# A helical minibinder on the sheet of a SnoaL-like protein

A phenylalanine stood out from a β-sheet of the target, a SnoaL-like domain-containing protein from Vibrio. Isoleucine and leucine side chains extended this nonpolar surface, and charged residues bordered it. Across it lay the three helices of a 66-residue minibinder.

Target sequence: MELKHLTHAALLAVIEAEHVDEREVERYFASNYQQVADGTVLNLREFKEHLLTLKQLTQSMTVTVVAMAQQDEHVFSRHQVRVEKRTGERSVVEVIAHFQWQAGKIVRCDELSRVIDGDQSDRALASVR

Starting binder: SSSSEEEEELERFRRSLLEMAEEPGLSPAERRFLRKFARNVGSDSEEAWRELVEAQQEILEERRRR

This is the structural model for those sequences.
Amino acid sequence: MELKHLTHAALLAVIEAEHVDEREVERYFASNYQQVADGTVLNLREFKEHLLTLKQLTQSMTVTVVAMAQQDEHVFSRHQVRVEKRTGERSVVEVIAHFQWQAGKIVRCDELSRVIDGDQSDRALASVR
Amino acid sequence: SSSSEEEEELERFRRSLLEMAEEPGLSPAERRFLRKFARNVGSDSEEAWRELVEAQQEILEERRRR
């Protein structure tokens, strides 16, 4: 099974899903997961807290994959997240990410995010907890 | 071969990042990160990926302005 397809499914499960489902998060992300987002480091527990806070701040988020490539257990993505905040404000955040898979789960993600449309203060959404 | 197609996909991804790094509106730290990221795509060197930490820290510092 291609890890690109599983990575895309993981993005949908954590970004587009209406609610944070811990079973879905743990299906894709290892117990020892580390995320590095714009220099901020999160473990799995902190990542789940991040996702919960995002769902509290947003009405919806939609993922569009612009490009994705794979080499062995490494997946690289350029994707965009269209954000509608509960305030009604909208932005688009572009993410460049490197996912490392091990034993069928993501163990690490290194990413840069930037706001490409909307309020620049929304760049903080990538690391909010 | 199938490895040739994978290499072409990786090369297209690298090129896309390098093109992005030339877009107006990016900070110098963001451009450096994108160029380092692009250079590392297709590499199996974990040290090269760890070296991105410094580039990420530069971005974090730029973004902490108040």

All structures and binding changes described here were predicted by computation, not observed. In each round, a script mutated the best design so far, called the incumbent. Residues belong to the binder unless marked as the target's.

## The central sheet and its flanks

In round 1, the L10Y+F13K+F37Y+R63N variant was predicted to bind far worse than the starting design. No reliable pose emerged, so only the old contacts offered clues. L10, F13 and F37 had all rested against that phenylalanine, target F76, while R63 had formed a salt bridge with target D38. Burying a lysine in place of F13 was plausibly costly, but no single mutation could be blamed.

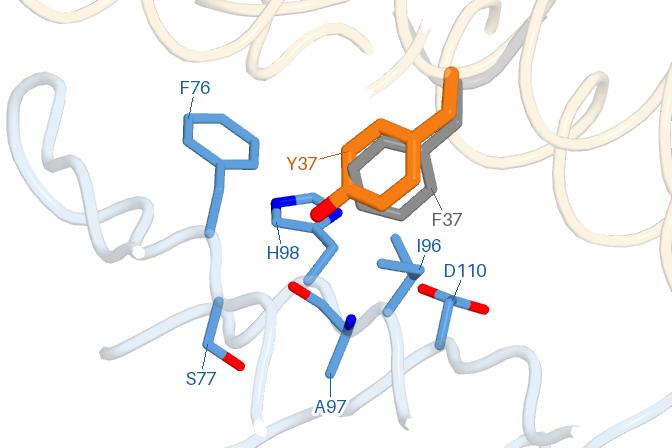
F37Y, laid onto the earlier pose near target F76, I96 and H98, with the old side chain gray, the new one orange and target residues blue. Here and below, any dashes link polar atoms that lie close in one sampled model; the text counts only contacts that most of the models share.

Judged against the incumbent, L17M+M20Y+L26H+L34W in round 2 conferred greatly diminished predicted binding. L17, M20 and L34 had gathered around target I96, and L26 had leaned on target R114. This variant could not be placed with confidence either. Bulky rings may have crowded a region that had accommodated aliphatic side chains.

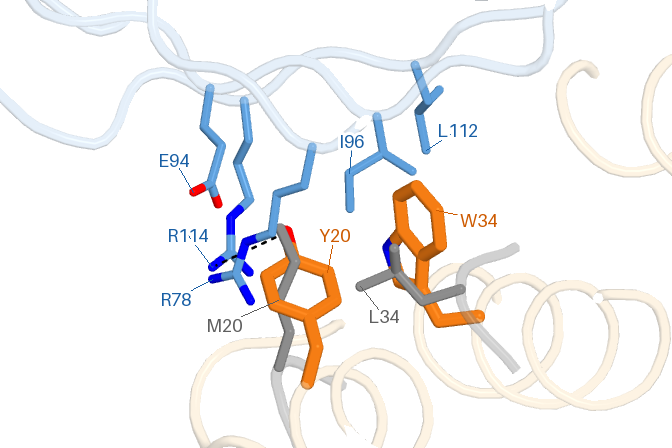
M20Y and L34W beside target R78, I96, L112 and R114.

Round 3 tried Q56A alone: by prediction, a far poorer binder than the incumbent. From the third helix, Q56 had hydrogen-bonded to the backbone of target V36 and E111. Alanine only grazed target D38 and G39, and neighboring Q57 lost its bond to the backbone of target G39. Position 56 apparently needed reach and a polar tip, and a methyl group supplied neither.

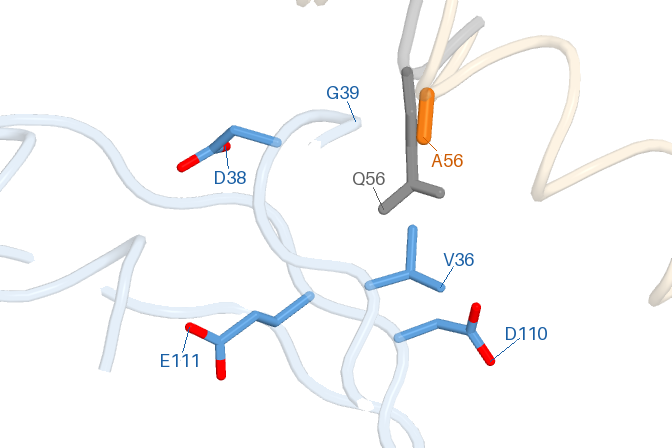
Q56A among target V36, D38, G39 and E111.

Had round 4's E9Y+L26F+F37V+R63K gone ahead, the incumbent would have been much the better binder, according to the model. The mutations removed the acid paired with target K4, enlarged a loop residue beside target R114, shrank a central aromatic and shortened the partner of target D38. Without a trustworthy pose, the cause remained open. The starting design stayed in place.

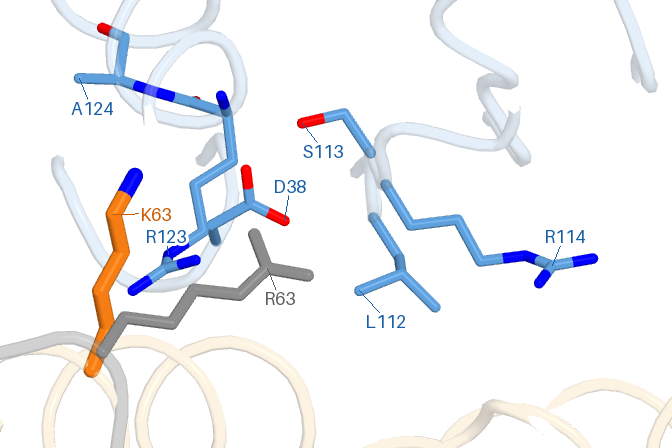
R63K, laid onto the earlier pose, near target D38, S113 and R123.

Grafting M20L onto the incumbent in round 5 improved its predicted grip. In the first helix, M20 had touched target R78, I96 and R114. Leucine kept only target I96, and the salt bridge between E23 and target R114 disappeared. These losses did not explain the gain, although leucine's lower flexibility may have made it cheaper to hold in place. M20L was carried forward.

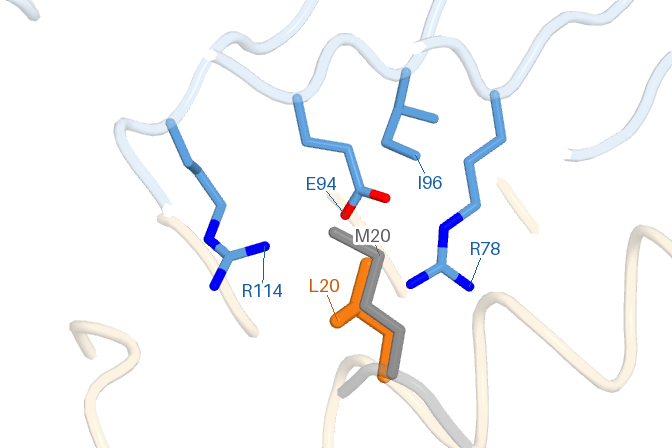
M20L beside target R78, E94, I96 and R114.

## The acidic edge and the connecting loop

The E9D+F37Y+Q56K+I59A variant of round 6 was predicted to bind worse than the new incumbent. D9 preserved the salt bridge to target K4, and K56 formed one with target D110. However, Y37 retained target F76 and I96 while losing target A97 and H98, and A59 no longer reached target D38 or L112. L10 also withdrew from target Q71 and F76. Lost packing may have outweighed the new charge pair.

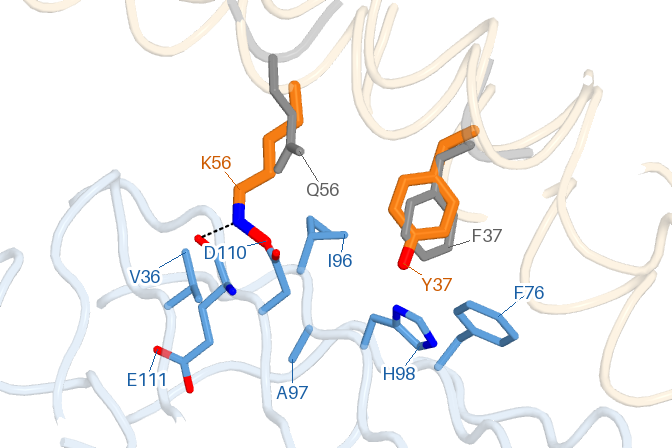
Q56K and F37Y, with the old binder laid onto the new pose, near target F76, I96, D110 and E111.

Against the incumbent, V41A in round 7 sharply reduced computed binding. This residue sat in the loop between the second and third helices, and both side chains touched target F76. With alanine, however, neighboring G42 lost its backbone hydrogen bond to target Q71. The branched valine may have braced the loop in a shape that permitted this bond.

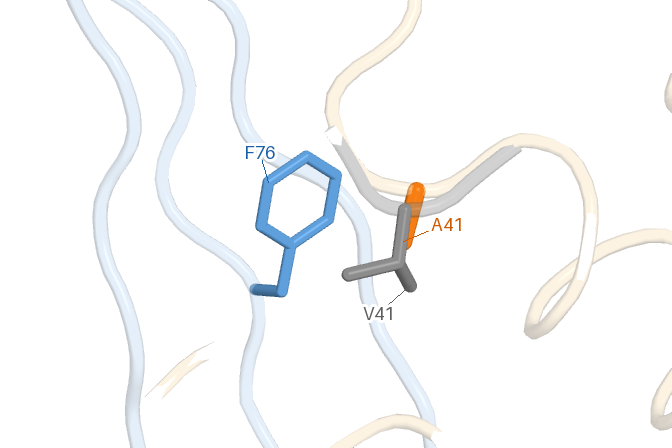
V41A against target F76.

Round 8 tried Q57E: predicted to be about on par with the incumbent, and not retained. Glutamate gave up the hydrogen bond to the backbone of target G39 and found no lasting replacement. That bond therefore seemed dispensable, suggesting that the penalty in round 3 had arisen mainly at position 56 itself.

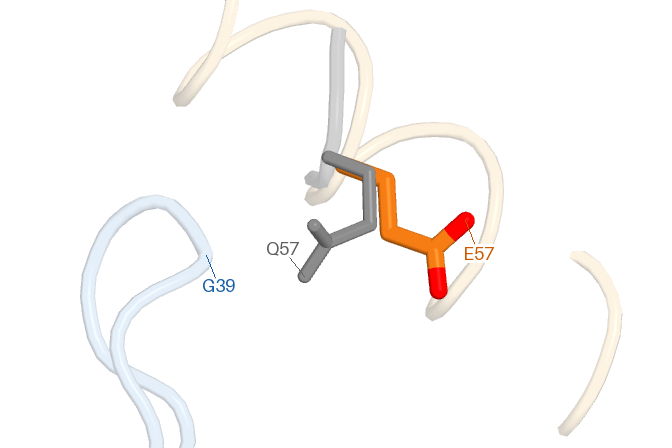
Q57E near target G39.

Adopting L17A+F37V+V41A+Q56K in round 9 would have produced a far weaker predicted binder than the incumbent. No dependable pose was found. The mutations at 17, 37 and 41 all trimmed side chains that had covered target F76 or I96. V41A had been damaging alone, so the result said little about the others.

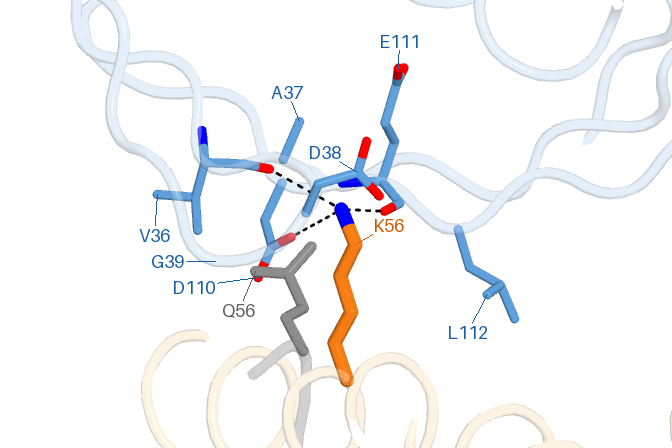
Q56K near target V36, D110, E111 and L112.

Grafting E9D+V53Q+Q56K+I59V onto the incumbent in round 10 tightened its modelled grip. V53 had only brushed target R108 and D110, whereas Q53 hydrogen-bonded to that aspartate. K56 exchanged glutamine's backbone bonds for a salt bridge to the same acid and lay against target L112, as did V59. D9 remained paired with target K4 and touched target A69, while S16 gained a hydrogen bond to target R78.

Round 6 had also contained E9D and Q56K, so the difference lay in adding Q53, keeping F37, having valine rather than alanine at 59, or some combination. A hydrogen-bond donor beside a positive charge plausibly suited the target's carboxylate. All four mutations were carried forward.

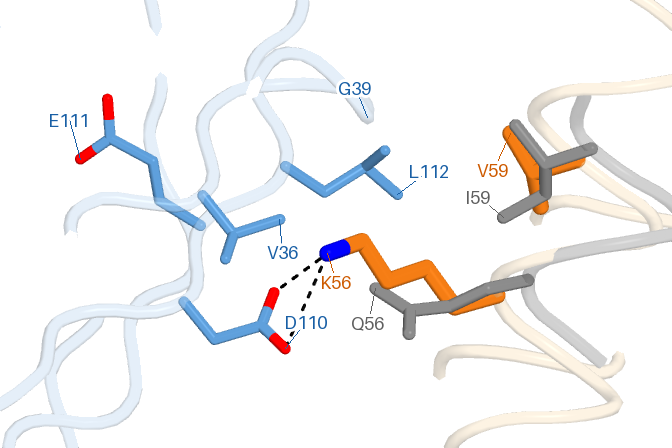
Q56K and I59V, with the old binder laid onto the new pose, near target V36, D110 and L112.

## The first two helices and the periphery

The S2V variant of round 11 was expected to bind about as well as the incumbent. Neither serine nor valine made a persistent target contact from this spot near the amino terminus, and serine stayed.

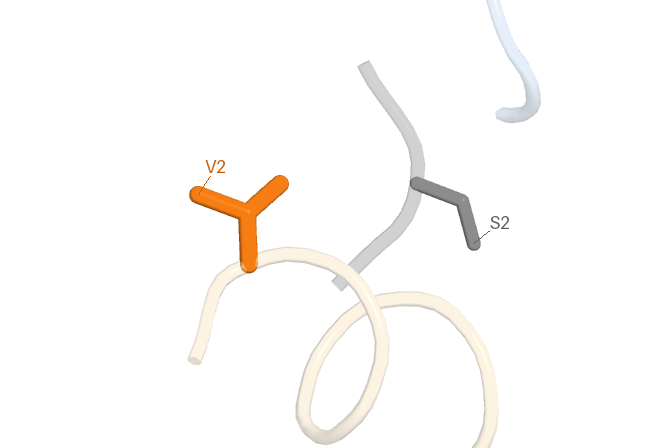
S2V, with the old binder laid onto the new pose and no target residue close enough to draw.

Judged against the incumbent, S16M in round 12 diminished predicted binding. S16 had hydrogen-bonded to target R78 through both side chain and backbone, whereas methionine merely rested against it. L10 and F13 gained packing, but L34 left target I96 and R63 lost its salt bridge to target D38. A small hydroxyl seemed a better partner for the arginine than a long nonpolar chain, which may have shifted the whole binder.

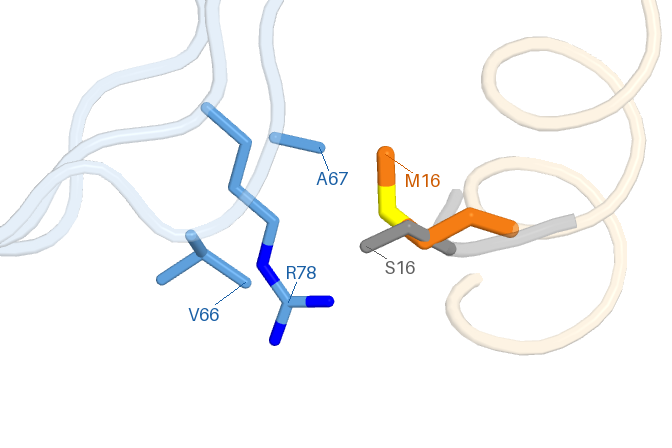
S16M beside target V66, A67 and R78.

Round 13 tried E6D+L17F+E30Y+D44N: a far poorer binder than the incumbent, as modelled. New contacts did appear, with F17 reaching target I96, Y30 lying against target R114 and N44 hydrogen-bonding to target D72. Yet D6 sat near the like charge of target E2, F13 lost target R78, and L34 lost target I96. Repulsion or displaced packing could have been responsible, though the contacts did not clearly account for so large a drop.

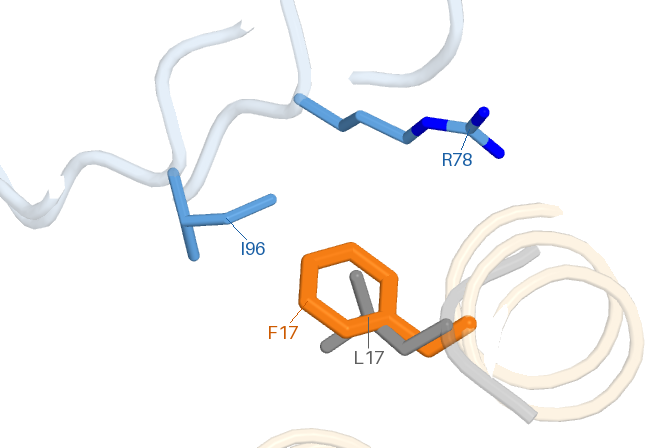
L17F beside target R78 and I96.

Had R39E gone ahead in round 14, it would have roughly matched the incumbent's predicted binding. Neither residue engaged the target steadily from this second-helix position, which probably explained why reversing the charge was tolerated. L17 regained contact with target I96 to no evident benefit, and the incumbent was kept.

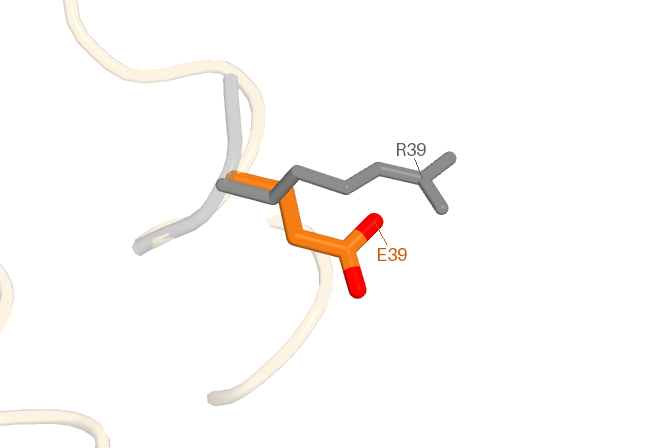
R39E, with no target residue close enough to draw.

## The charge pairs around the sheet

Grafting E6D+Q53L+K56R+R63V onto the incumbent in round 15 greatly loosened its predicted grip. L53 could not hydrogen-bond to target D110. R56, although still positive, bonded to the backbone of target V36 and E111 instead of pairing with that acid. V63 still touched target R123 but surrendered the salt bridge to target D38 and the bond to the backbone of target S113. Position 6 remained a glancing contact with target Q70, so the lost polar pairings offered the likelier explanation.

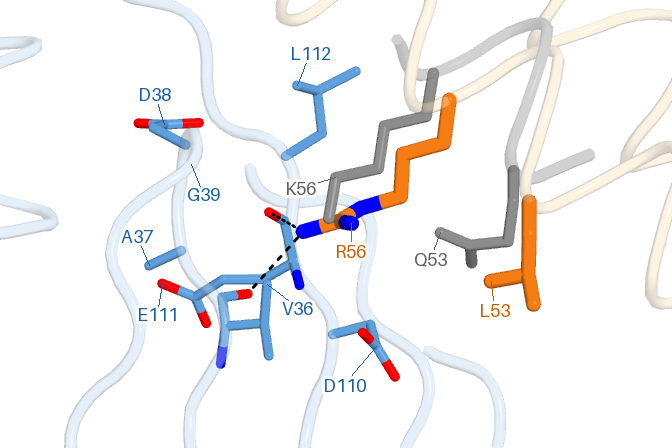
K56R and Q53L near target V36, D110, E111 and L112.

In round 16, the E5R+D9L+F37Y+R63V variant was predicted to bind worse than the incumbent. It relieved like-charge encounters between E5 and target E2 and between R63 and target R123, and Y37 still covered target F76 and I96. However, L9 and V63 offered only packing where there had been salt bridges to target K4 and D38. Those losses may have exceeded the relief, though the mutations were not separated.

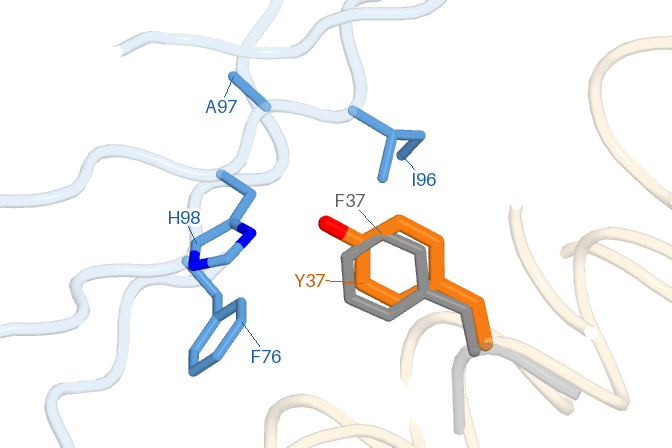
F37Y among target F76, I96, A97 and H98.

## The interface as a whole

The best design came from round 10 and carried E9D+M20L+V53Q+Q56K+I59V. It had a confidently modelled interface and was predicted to bind far better than the start.

Final binder: SSSSEEEEDLERFRRSLLELAEEPGLSPAERRFLRKFARNVGSDSEEAWRELQEAKQEVLEERRRR

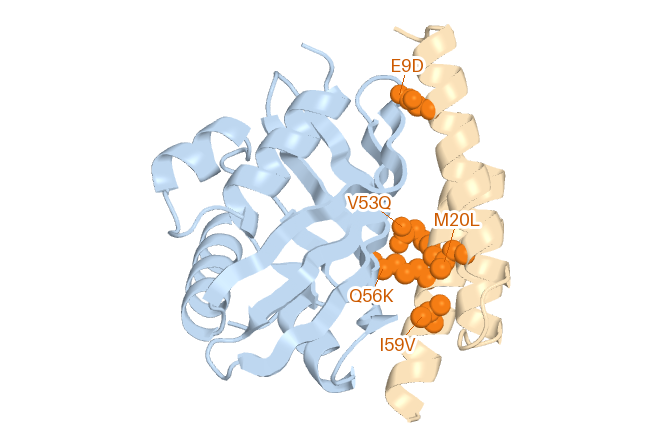
The final complex, with the target pale blue, the binder pale orange and side chains that differ from the start as orange spheres.

The predictions favored a nonpolar cover for the sheet: F13, F37, V41 and W49 on target F76, F33 and L34 on target I96, and V59 on target L112. Single mutations supported valine over alanine at 41 and, beside target R78, leucine at 20 and serine at 16 over methionine. F33 and W49 were never varied, and the case for phenylalanine at 13 and 37 rested on combined mutations.

Around that cover, the predictions favored complementary polar groups: an acid at 9 for target K4, glutamine at 53 and lysine at 56 for target D110, and arginine at 63 for target D38. These were supported as a set, while positions 2, 39 and 57 tolerated the changes tried. The predictions disfavored cutting position 56 back to alanine, along with combinations that shrank the central side chains, added bulky rings around target I96 or replaced the polar partners at the rim with hydrocarbon.